The target was an amidohydrolase-related domain-containing protein.

Target sequence: MVQSYDLPIIFHTGTSIFKGSRVKYGDPLFLDDVAEDFPRLKIIVEHGGRPFWYDRAAWLITRHRNVYIGIAGIPASKLLASFPNLERYPDRFIFGSDWPGVPGIKPLVEKILSLPLAKEVKEMILWKNASEILQL

Starting binder sequence: HDDDDEFAEQLAKAIVTDMAQFVSETKVFVSKAPGKESLEEALEVLDDFEKDLKKIIDENKEKNPELFAKAQDQLSVLARQARELLRAKLKKH

This is the structural model for those sequences.
């Protein structure tokens, strides 16, 4: 049977550093309608609307239980400042390394583990949330 | 050492997570009916990504051989899924 509603849909949001991209189309707020109309659809806001729309992505996870933030490409050192509601919604953040970008998976895991967060929240970010929504 | 064991576990699971996200992105990518050149580029990206993740597994596996053997198996399954998706679309060109 078709399982289209069991798997997440990933939307790349935020700006590109490459010339020719249009900044206004990186705003994740249009996903409010999608999340409302399809409440069983799991939506990953990839890159969290970096760097201009973190607040819009943070608001979306407050409003919608089916919205998640992919943290790929967000500096781990800025994660807590960019998403001050992270500890209230720890199940909504999904690890990604943004390969082949720097600093690479190993230093990124080290940095996340050093954040002032509970051990369980770190495990949720690094793998438990993904295990749940990607059915690993 | 407990810190080393914890780090190895989180690293191994983060590696699997990273490829699982790639599989999900690949499903979205192929649904957009990409052209032949884009599919060939995606296969090259997948090969390079898998190689880089395997290298990290190899560099750390002596710290916890059973854990990283499991991660290697999970990585290989996921990479095959992404490769099959891309190749199936490529055959239609």

All structures and binding effects described here were predicted by computation, and none was measured experimentally.

## Design 1: Lys13Glu and Ala14Phe

In the binder's first helix, Lys13 lay against the target's Trp127 and Ala14 against its Phe95. With Lys13Glu and Ala14Phe, predicted binding deteriorated sharply relative to the starting design. Glu13 still met Trp127, while Phe14 reached the target's Phe95, Gly96, Ser97, Ile105, Val109 and Leu126. Nearby binder residues lost packing, suggesting that the ring crowded the interface, although the charge reversal may also have contributed.

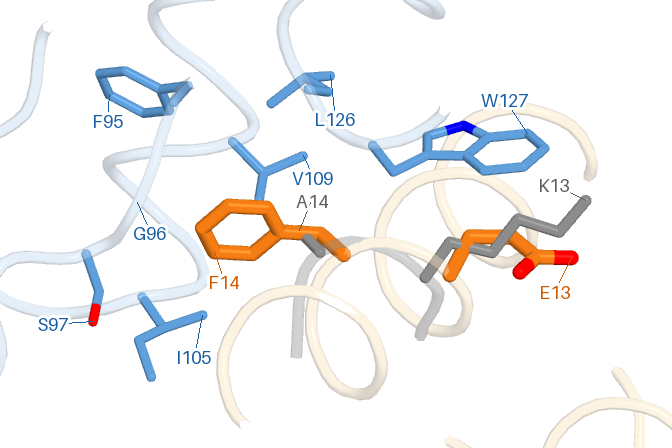
Ala14Phe and Lys13Glu near the target's Phe95, Ile105 and Trp127, with old side chains gray, new ones orange and target residues blue. These views use one predicted model apiece and draw its polar contacts as dashes; some don't hold up in repeat predictions, and the text doesn't count them.

## Design 2: Lys27Ile

Binder Lys27, farther along the first helix, rested on Leu7 in a target loop. Predicted binding strength for the Lys27Ile variant seemed level with that of the starting design. The shorter, branched isoleucine only grazed Leu7, while binder Val28 gained contact with target Ile9, perhaps offsetting the loss.

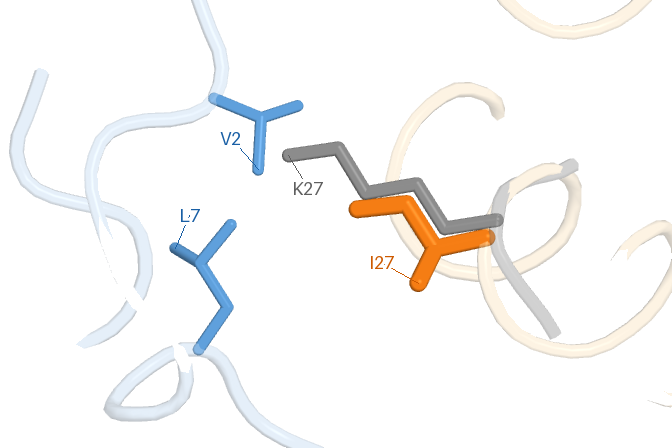
Lys27Ile beside the target's Val2 and Leu7.

## Design 3: Ala14Lys

The methyl group of binder Ala14 sat against target Phe95. Carrying Ala14Lys alone, the binder was predicted to interact far more weakly than the starting design. It could not be placed reliably on the target. A long, charged side chain was probably hard to accommodate in this close, largely nonpolar space.

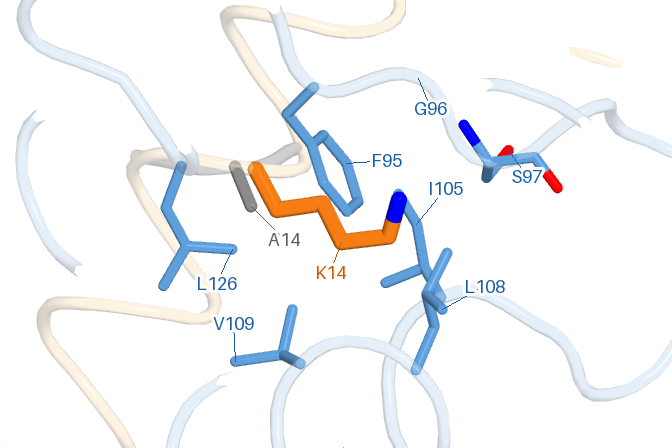
Ala14Lys, overlaid on the earlier design's pose, among the target's Phe95, Ile105, Val109 and Leu126.

## Design 4: Glu6Arg and Lys13Leu

Early in the first helix, binder Glu6 brushed target Lys119, and Lys13 lay on target Trp127. The modelled interface with Glu6Arg and Lys13Leu was much poorer than that of the starting design. No dependable binding arrangement emerged. Arginine may have been repelled by Lys119, but its effect could not be separated from that of the leucine.

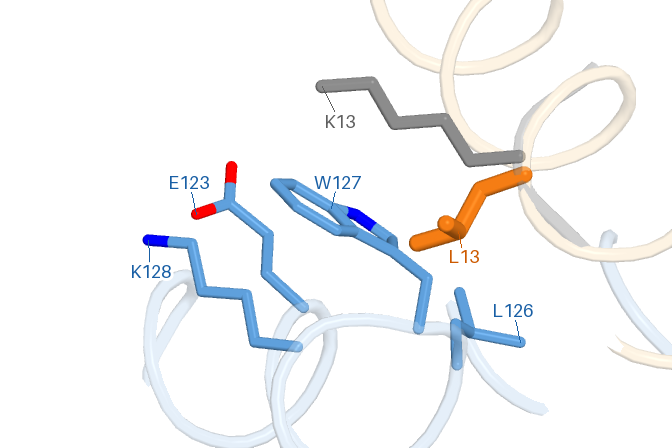
Lys13Leu, overlaid on the earlier design's pose, near the target's Glu123 and Trp127.

## Design 5: Gln10Ala and Thr17Asn

Binder Gln10 touched the target's Leu113 and Leu126 and hydrogen-bonded to Trp127. Binder Thr17 met the target's Phe95 and Ala130 and bonded to the Leu126 backbone. Following Gln10Ala and Thr17Asn, the target was expected to be bound about as well as before. Ala10 made only faint contacts. Asn17 left Phe95 but kept Ala130 and hydrogen-bonded to the target's Ser131 and Trp127 backbone, so gains and losses may have balanced.

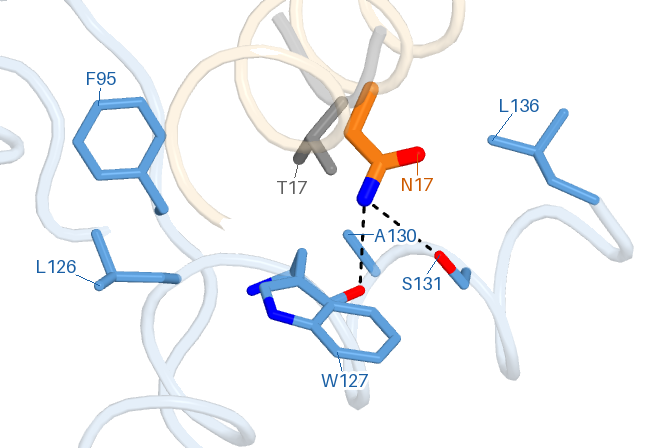
Thr17Asn near the target's Phe95, Trp127, Ala130 and Ser131.

## Design 6: Leu11Tyr and Val28Ala

In the first helix, binder Leu11 packed against Lys106 of a target helix, and Val28 skimmed Ile10 of a target strand. With Leu11Tyr and Val28Ala, predicted binding held steady. Tyr11 added contact with target Ile105, Ala28 remained marginal, and binder Asn60 lost its hydrogen bond to Lys106. Position 11 apparently had room for a ring.

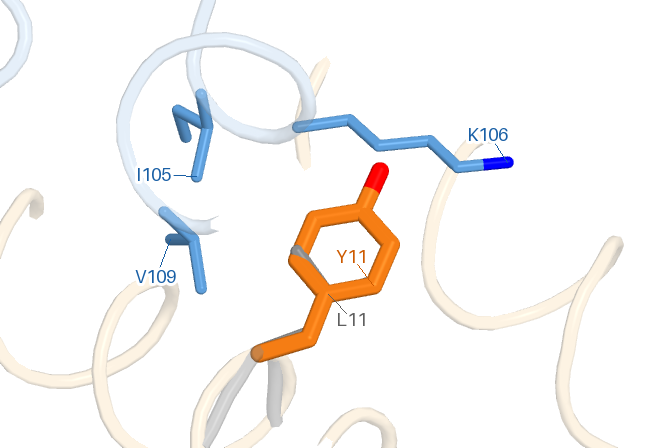
Leu11Tyr beside the target's Ile105, Lys106 and Val109.

## Design 7: Lys13Gln

Binder Lys13 leaned on Trp127 in a target loop. Computed binding strength for the Lys13Gln variant was similar to that of the starting design. Glutamine preserved the contact, suggesting that a positive charge was unnecessary here and that a neutral, polar chain could serve.

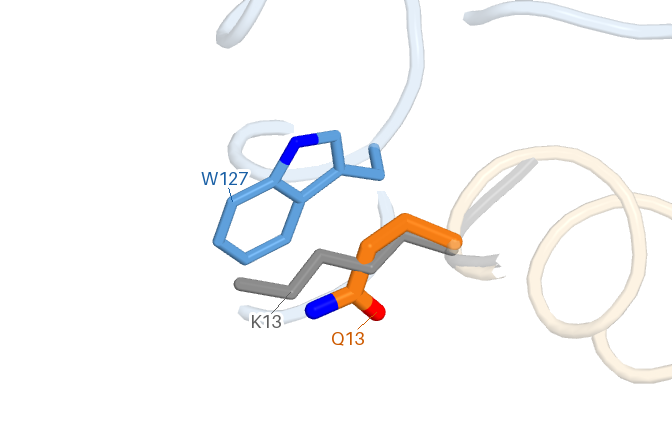
Lys13Gln against the target's Trp127.

## Design 8: Gln10Arg and Asp18Glu

Binder Gln10 contacted the target's Leu113, Leu126 and Trp127. Binder Asp18 hydrogen-bonded to both the backbone and side chain of target Ser97 and touched Ile105. Carrying Gln10Arg and Asp18Glu, the binder formed a far weaker predicted interaction than the starting design. Its position on the target became uncertain. Glutamate's extra methylene may have spoiled the Ser97 bonds, or arginine may have fitted poorly beside the leucines.

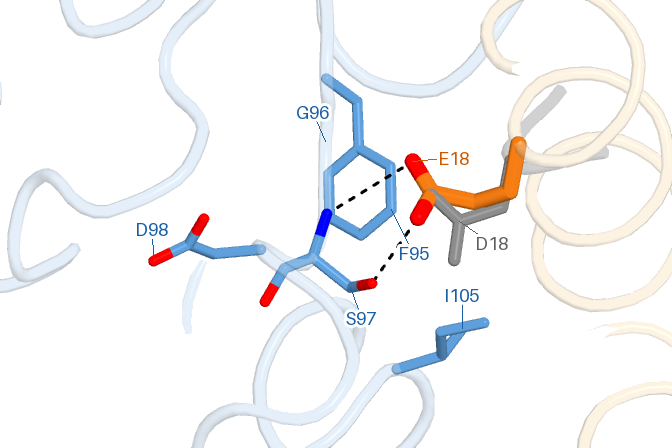
Asp18Glu near the target's Gly96, Ser97, Asp98 and Ile105.

## Design 9: Asp18Phe and Phe49Tyr

Binder Asp18 bonded to target Ser97, while Phe49, in the second helix, packed on target Trp99. The interface with Asp18Phe and Phe49Tyr was predicted to be much worse than the starting one. Phe18 touched the target's Gly96, Ser97 and Ile105 but could not replace the hydrogen bonds. Tyr49 met target Val102 instead of Trp99, which binder Asp48 also left. Either disruption could have been responsible.

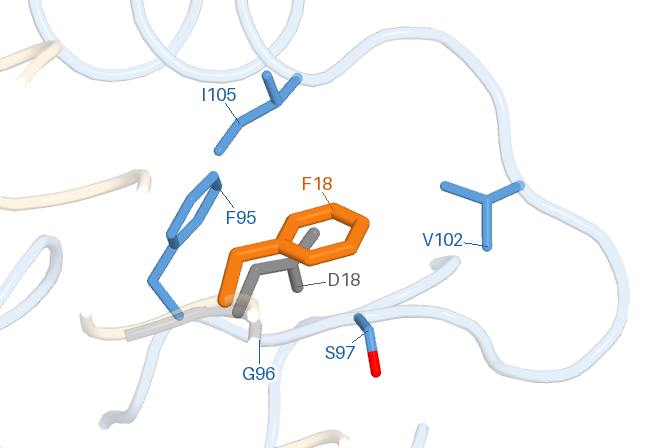
Asp18Phe beside the target's Gly96, Ser97 and Ile105.

## Design 10: Ala14Gly and Ala20Tyr

Binder Ala14 and Ala20, both in the first helix, touched the target's Phe95 and Leu136, respectively. Following Ala14Gly and Ala20Tyr, the target was expected to be bound far less well than by the starting design. The modelled complex had no reliable arrangement. Glycine removed a packing methyl group and tends to destabilize helices, while tyrosine may have been too bulky; neither effect was isolated.

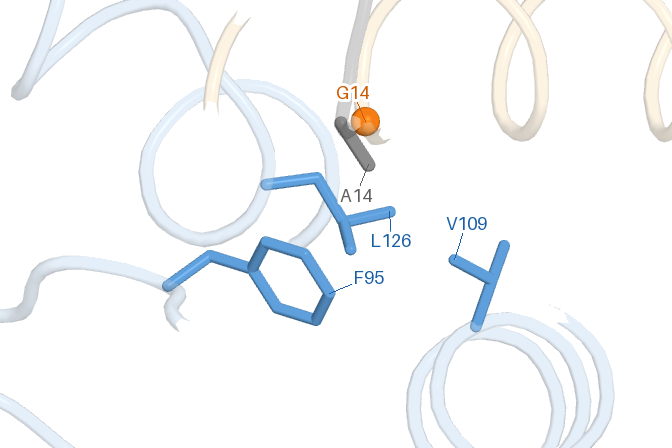
Ala14Gly near the target's Phe95, Val109 and Leu126.

## Design 11: Leu11Phe and Glu25Tyr

Binder Leu11 met target Lys106. Binder Glu25 lay on the target's strand residues Ile10 and His12, close to the like charge of its Glu46. With Leu11Phe and Glu25Tyr, predicted binding was essentially unchanged. Phe11 added the target's Ile105 and Val109, and Tyr25 hydrogen-bonded to Glu46. Losing the His12 contact and the bond from binder Asn60 to Lys106 may have cancelled these gains.

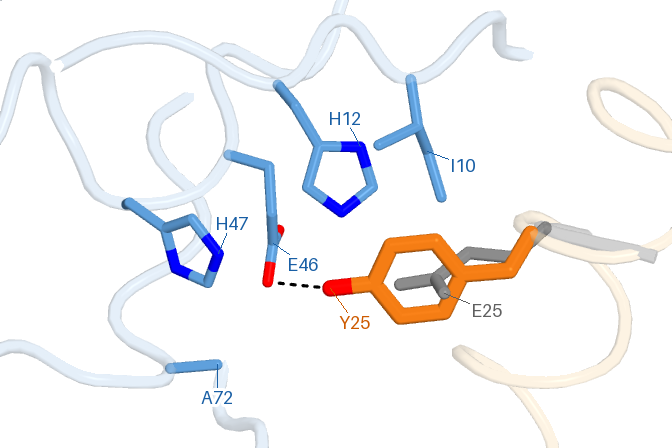
Glu25Tyr near the target's Ile10, His12 and Glu46.

## Design 12: Thr17Val and Leu53Ile

Binder Thr17 touched the target's Phe95 and Ala130 and bonded to its Leu126 backbone; Leu53, in the second helix, grazed target Ile105. Modelled binding strength with Thr17Val and Leu53Ile seemed level with that of the starting design. Val17 gave up the hydrogen bond but added packing on target Trp127, while Ile53 made no lasting contact. The exchange appeared roughly even.

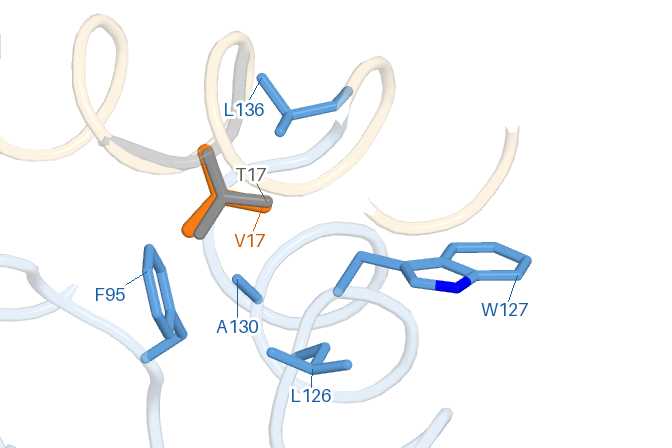
Thr17Val among the target's Phe95, Leu126, Trp127 and Ala130.

## Design 13: Lys63Ile

Lys63, in the binder's second helix, sat near the similarly charged target Lys106. Carrying Lys63Ile, the binder formed a predicted interaction that roughly matched that of the starting design. Ile63 had no consistent contact with the target. The repulsion had probably cost little, as is common for flexible lysines that can move apart.

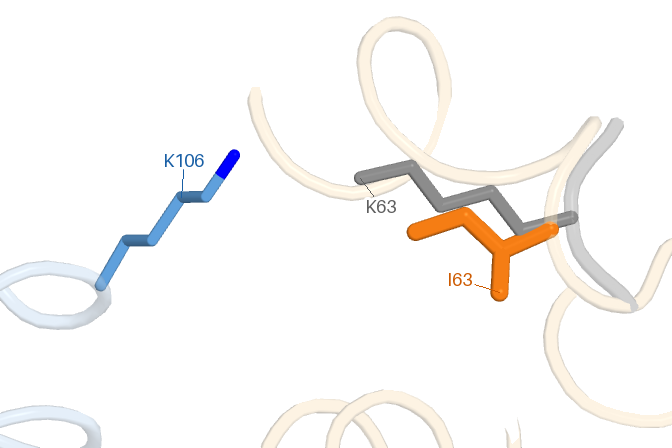
Lys63Ile and the target's Lys106.

## Design 14: Ala14Leu

Binder Ala14 faced the ring of target Phe95. The computed interface for Ala14Leu was far poorer than that of the starting design. The binder again lacked a credible placement. Since even a nonpolar, helix-favoring replacement fared this way, size was the likely obstacle. Taken together, the variants at this position suggested a space suited to a methyl group.

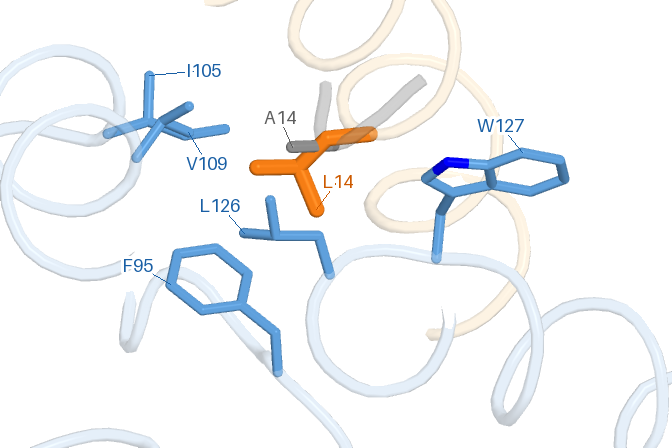
Ala14Leu among the target's Phe95, Ile105, Val109 and Leu126.

## Design 15: Lys27Arg

Binder Lys27 packed against target Leu7. Following Lys27Arg, the target was predicted to be bound better than by the starting design. Arginine kept the Leu7 contact, and binder Ser24 now touched target Ile10. This end of the helix may have settled more favorably, although the contacts did not fully explain the gain. The substitution was carried forward in the best design so far.

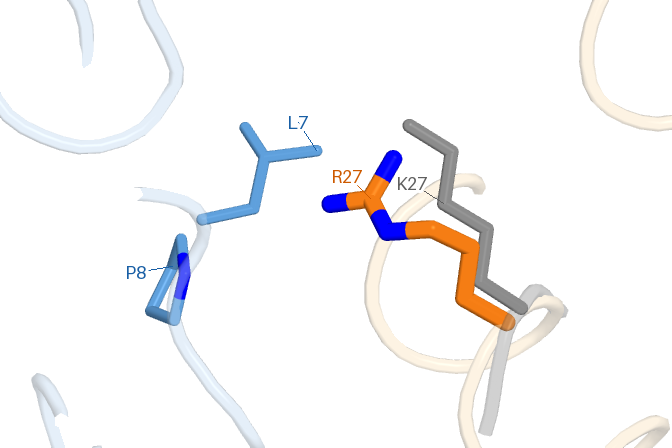
Lys27Arg beside the target's Leu7 and Pro8.

## Design 16: Phe7Lys and Leu11Phe

Binder Phe7 spread across Lys106, Val109, Glu110 and Leu113 on a target helix, and binder Leu11 also met Lys106. With Phe7Lys and Leu11Phe, predicted binding deteriorated relative to the best design so far. Lys7 retained only Leu113, while Phe11 touched the target's Ile105, Lys106 and Val109. Because Phe11 had been tolerated in design 11, losing the broad ring at position 7 was the likelier cause.

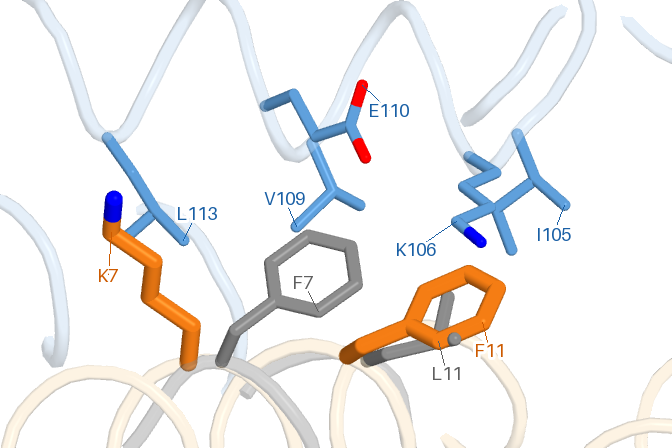
Phe7Lys and Leu11Phe along the target's Ile105, Lys106, Val109, Glu110 and Leu113.

## Design 17: Gln10Ala and Thr17Val

Binder Gln10 touched the target's Leu113 and Leu126, and Thr17 its Phe95 and Ala130; they hydrogen-bonded to Trp127 and the Leu126 backbone, respectively. Predicted binding strength with Gln10Ala and Thr17Val was higher than for the best design so far. Both bonds disappeared, but Ala10 packed on Leu113 and Val17 on Phe95, Trp127 and Ala130. Compact nonpolar groups plausibly suited this hydrophobic patch. Each substitution had appeared earlier in a pair that changed little, so the gain may have depended on their combination or on binder Arg27. Both were retained.

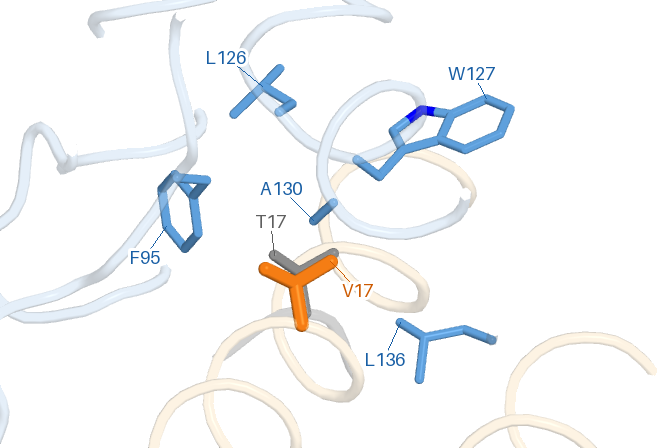
Thr17Val beside the target's Phe95, Trp127 and Ala130.

## Design 18: Val17Trp and Arg27Tyr

Binder Val17 nestled among the target's Phe95, Trp127 and Ala130, while Arg27 now only brushed target Leu7. Carrying Val17Trp and Arg27Tyr, the binder was expected to interact more weakly than the best design so far. Trp17 reached the target's Ser131 and Leu134 but left Phe95, and Tyr27 packed on Leu7. Binder Ala20, Ser24 and Glu25 all lost contacts, suggesting that one or both rings displaced the helix.

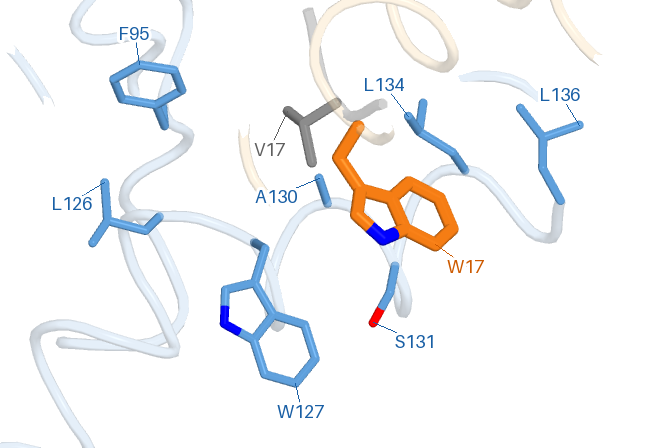
Val17Trp near the target's Phe95, Trp127, Ser131 and Leu134.

## Design 19: Gln21Met and Val28Gln

In the first helix, binder Gln21 hydrogen-bonded to the target's Phe95 backbone and touched Leu134, while Val28 skimmed the target's Ile9 and Ile10. The predicted interface with Gln21Met and Val28Gln was better than that of the best design so far. Met21 traded the hydrogen bond for packing among the target's Ile10, Ile44, Ile94 and Leu134, a hydrophobic cluster suited to its flexible chain. Gln28 lay on Ile9 and Ile10 and bonded to the Ile10 backbone. Either or both could have supplied the gain, and both were kept.

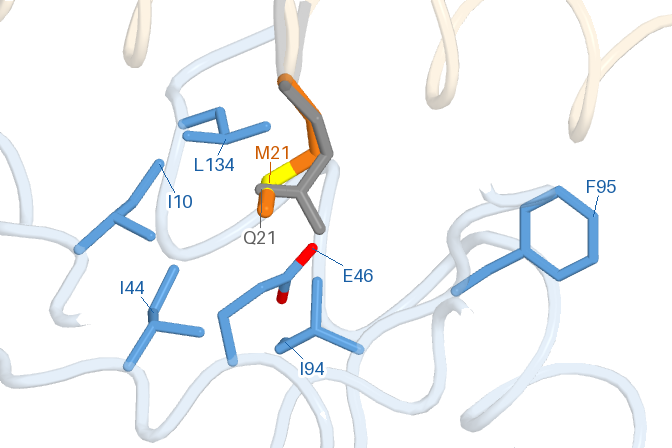
Gln21Met among the target's Ile10, Ile44, Ile94 and Leu134.

## What the predictions favored

Design 19 was the best overall, combining Gln10Ala, Thr17Val, Gln21Met, Lys27Arg and Val28Gln. Its interface was modelled with confidence, and its predicted binding was far better than that of the starting design.

Final binder sequence: HDDDDEFAEALAKAIVVDMAMFVSETRQFVSKAPGKESLEEALEVLDDFEKDLKKIIDENKEKNPELFAKAQDQLSVLARQARELLRAKLKKH

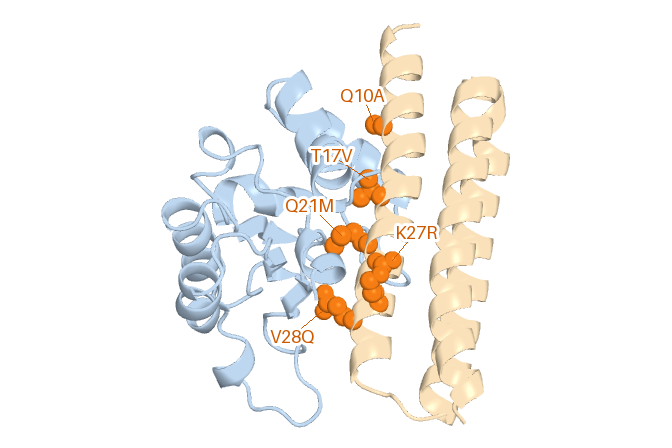
The final complex, with the target pale blue, the binder pale orange and side chains that differ from the start shown as orange spheres.

The binder's first helix carried most of the interface. Along it, the predictions favored a broad ring at position 7 against the target helix, alanine at 10 together with valine at 17, and especially alanine at 14 against target Phe95. They also favored methionine at 21 in the hydrophobic cluster, paired with glutamine at 28 bonding to the target's strand backbone. Arginine was preferred at 27, although it made no steady contact in the final complex. Binder Asp18, bonded to target Ser97, appeared worth preserving, as did the packing of Asp48, Phe49 and Asp52 from the second helix around target Trp99, though none was tested alone.

Binder position 11 tolerated aromatic rings and position 13 glutamine, while removing like charges at 25 or 63 brought no evident benefit. The predictions argued most clearly against enlarging Ala14 and, more tentatively, against replacing Phe7 or Asp18 or placing bulky rings at 17 and 20. Overall, they favored side chains sized to the target's hydrophobic spaces over those that simply touched more of its surface.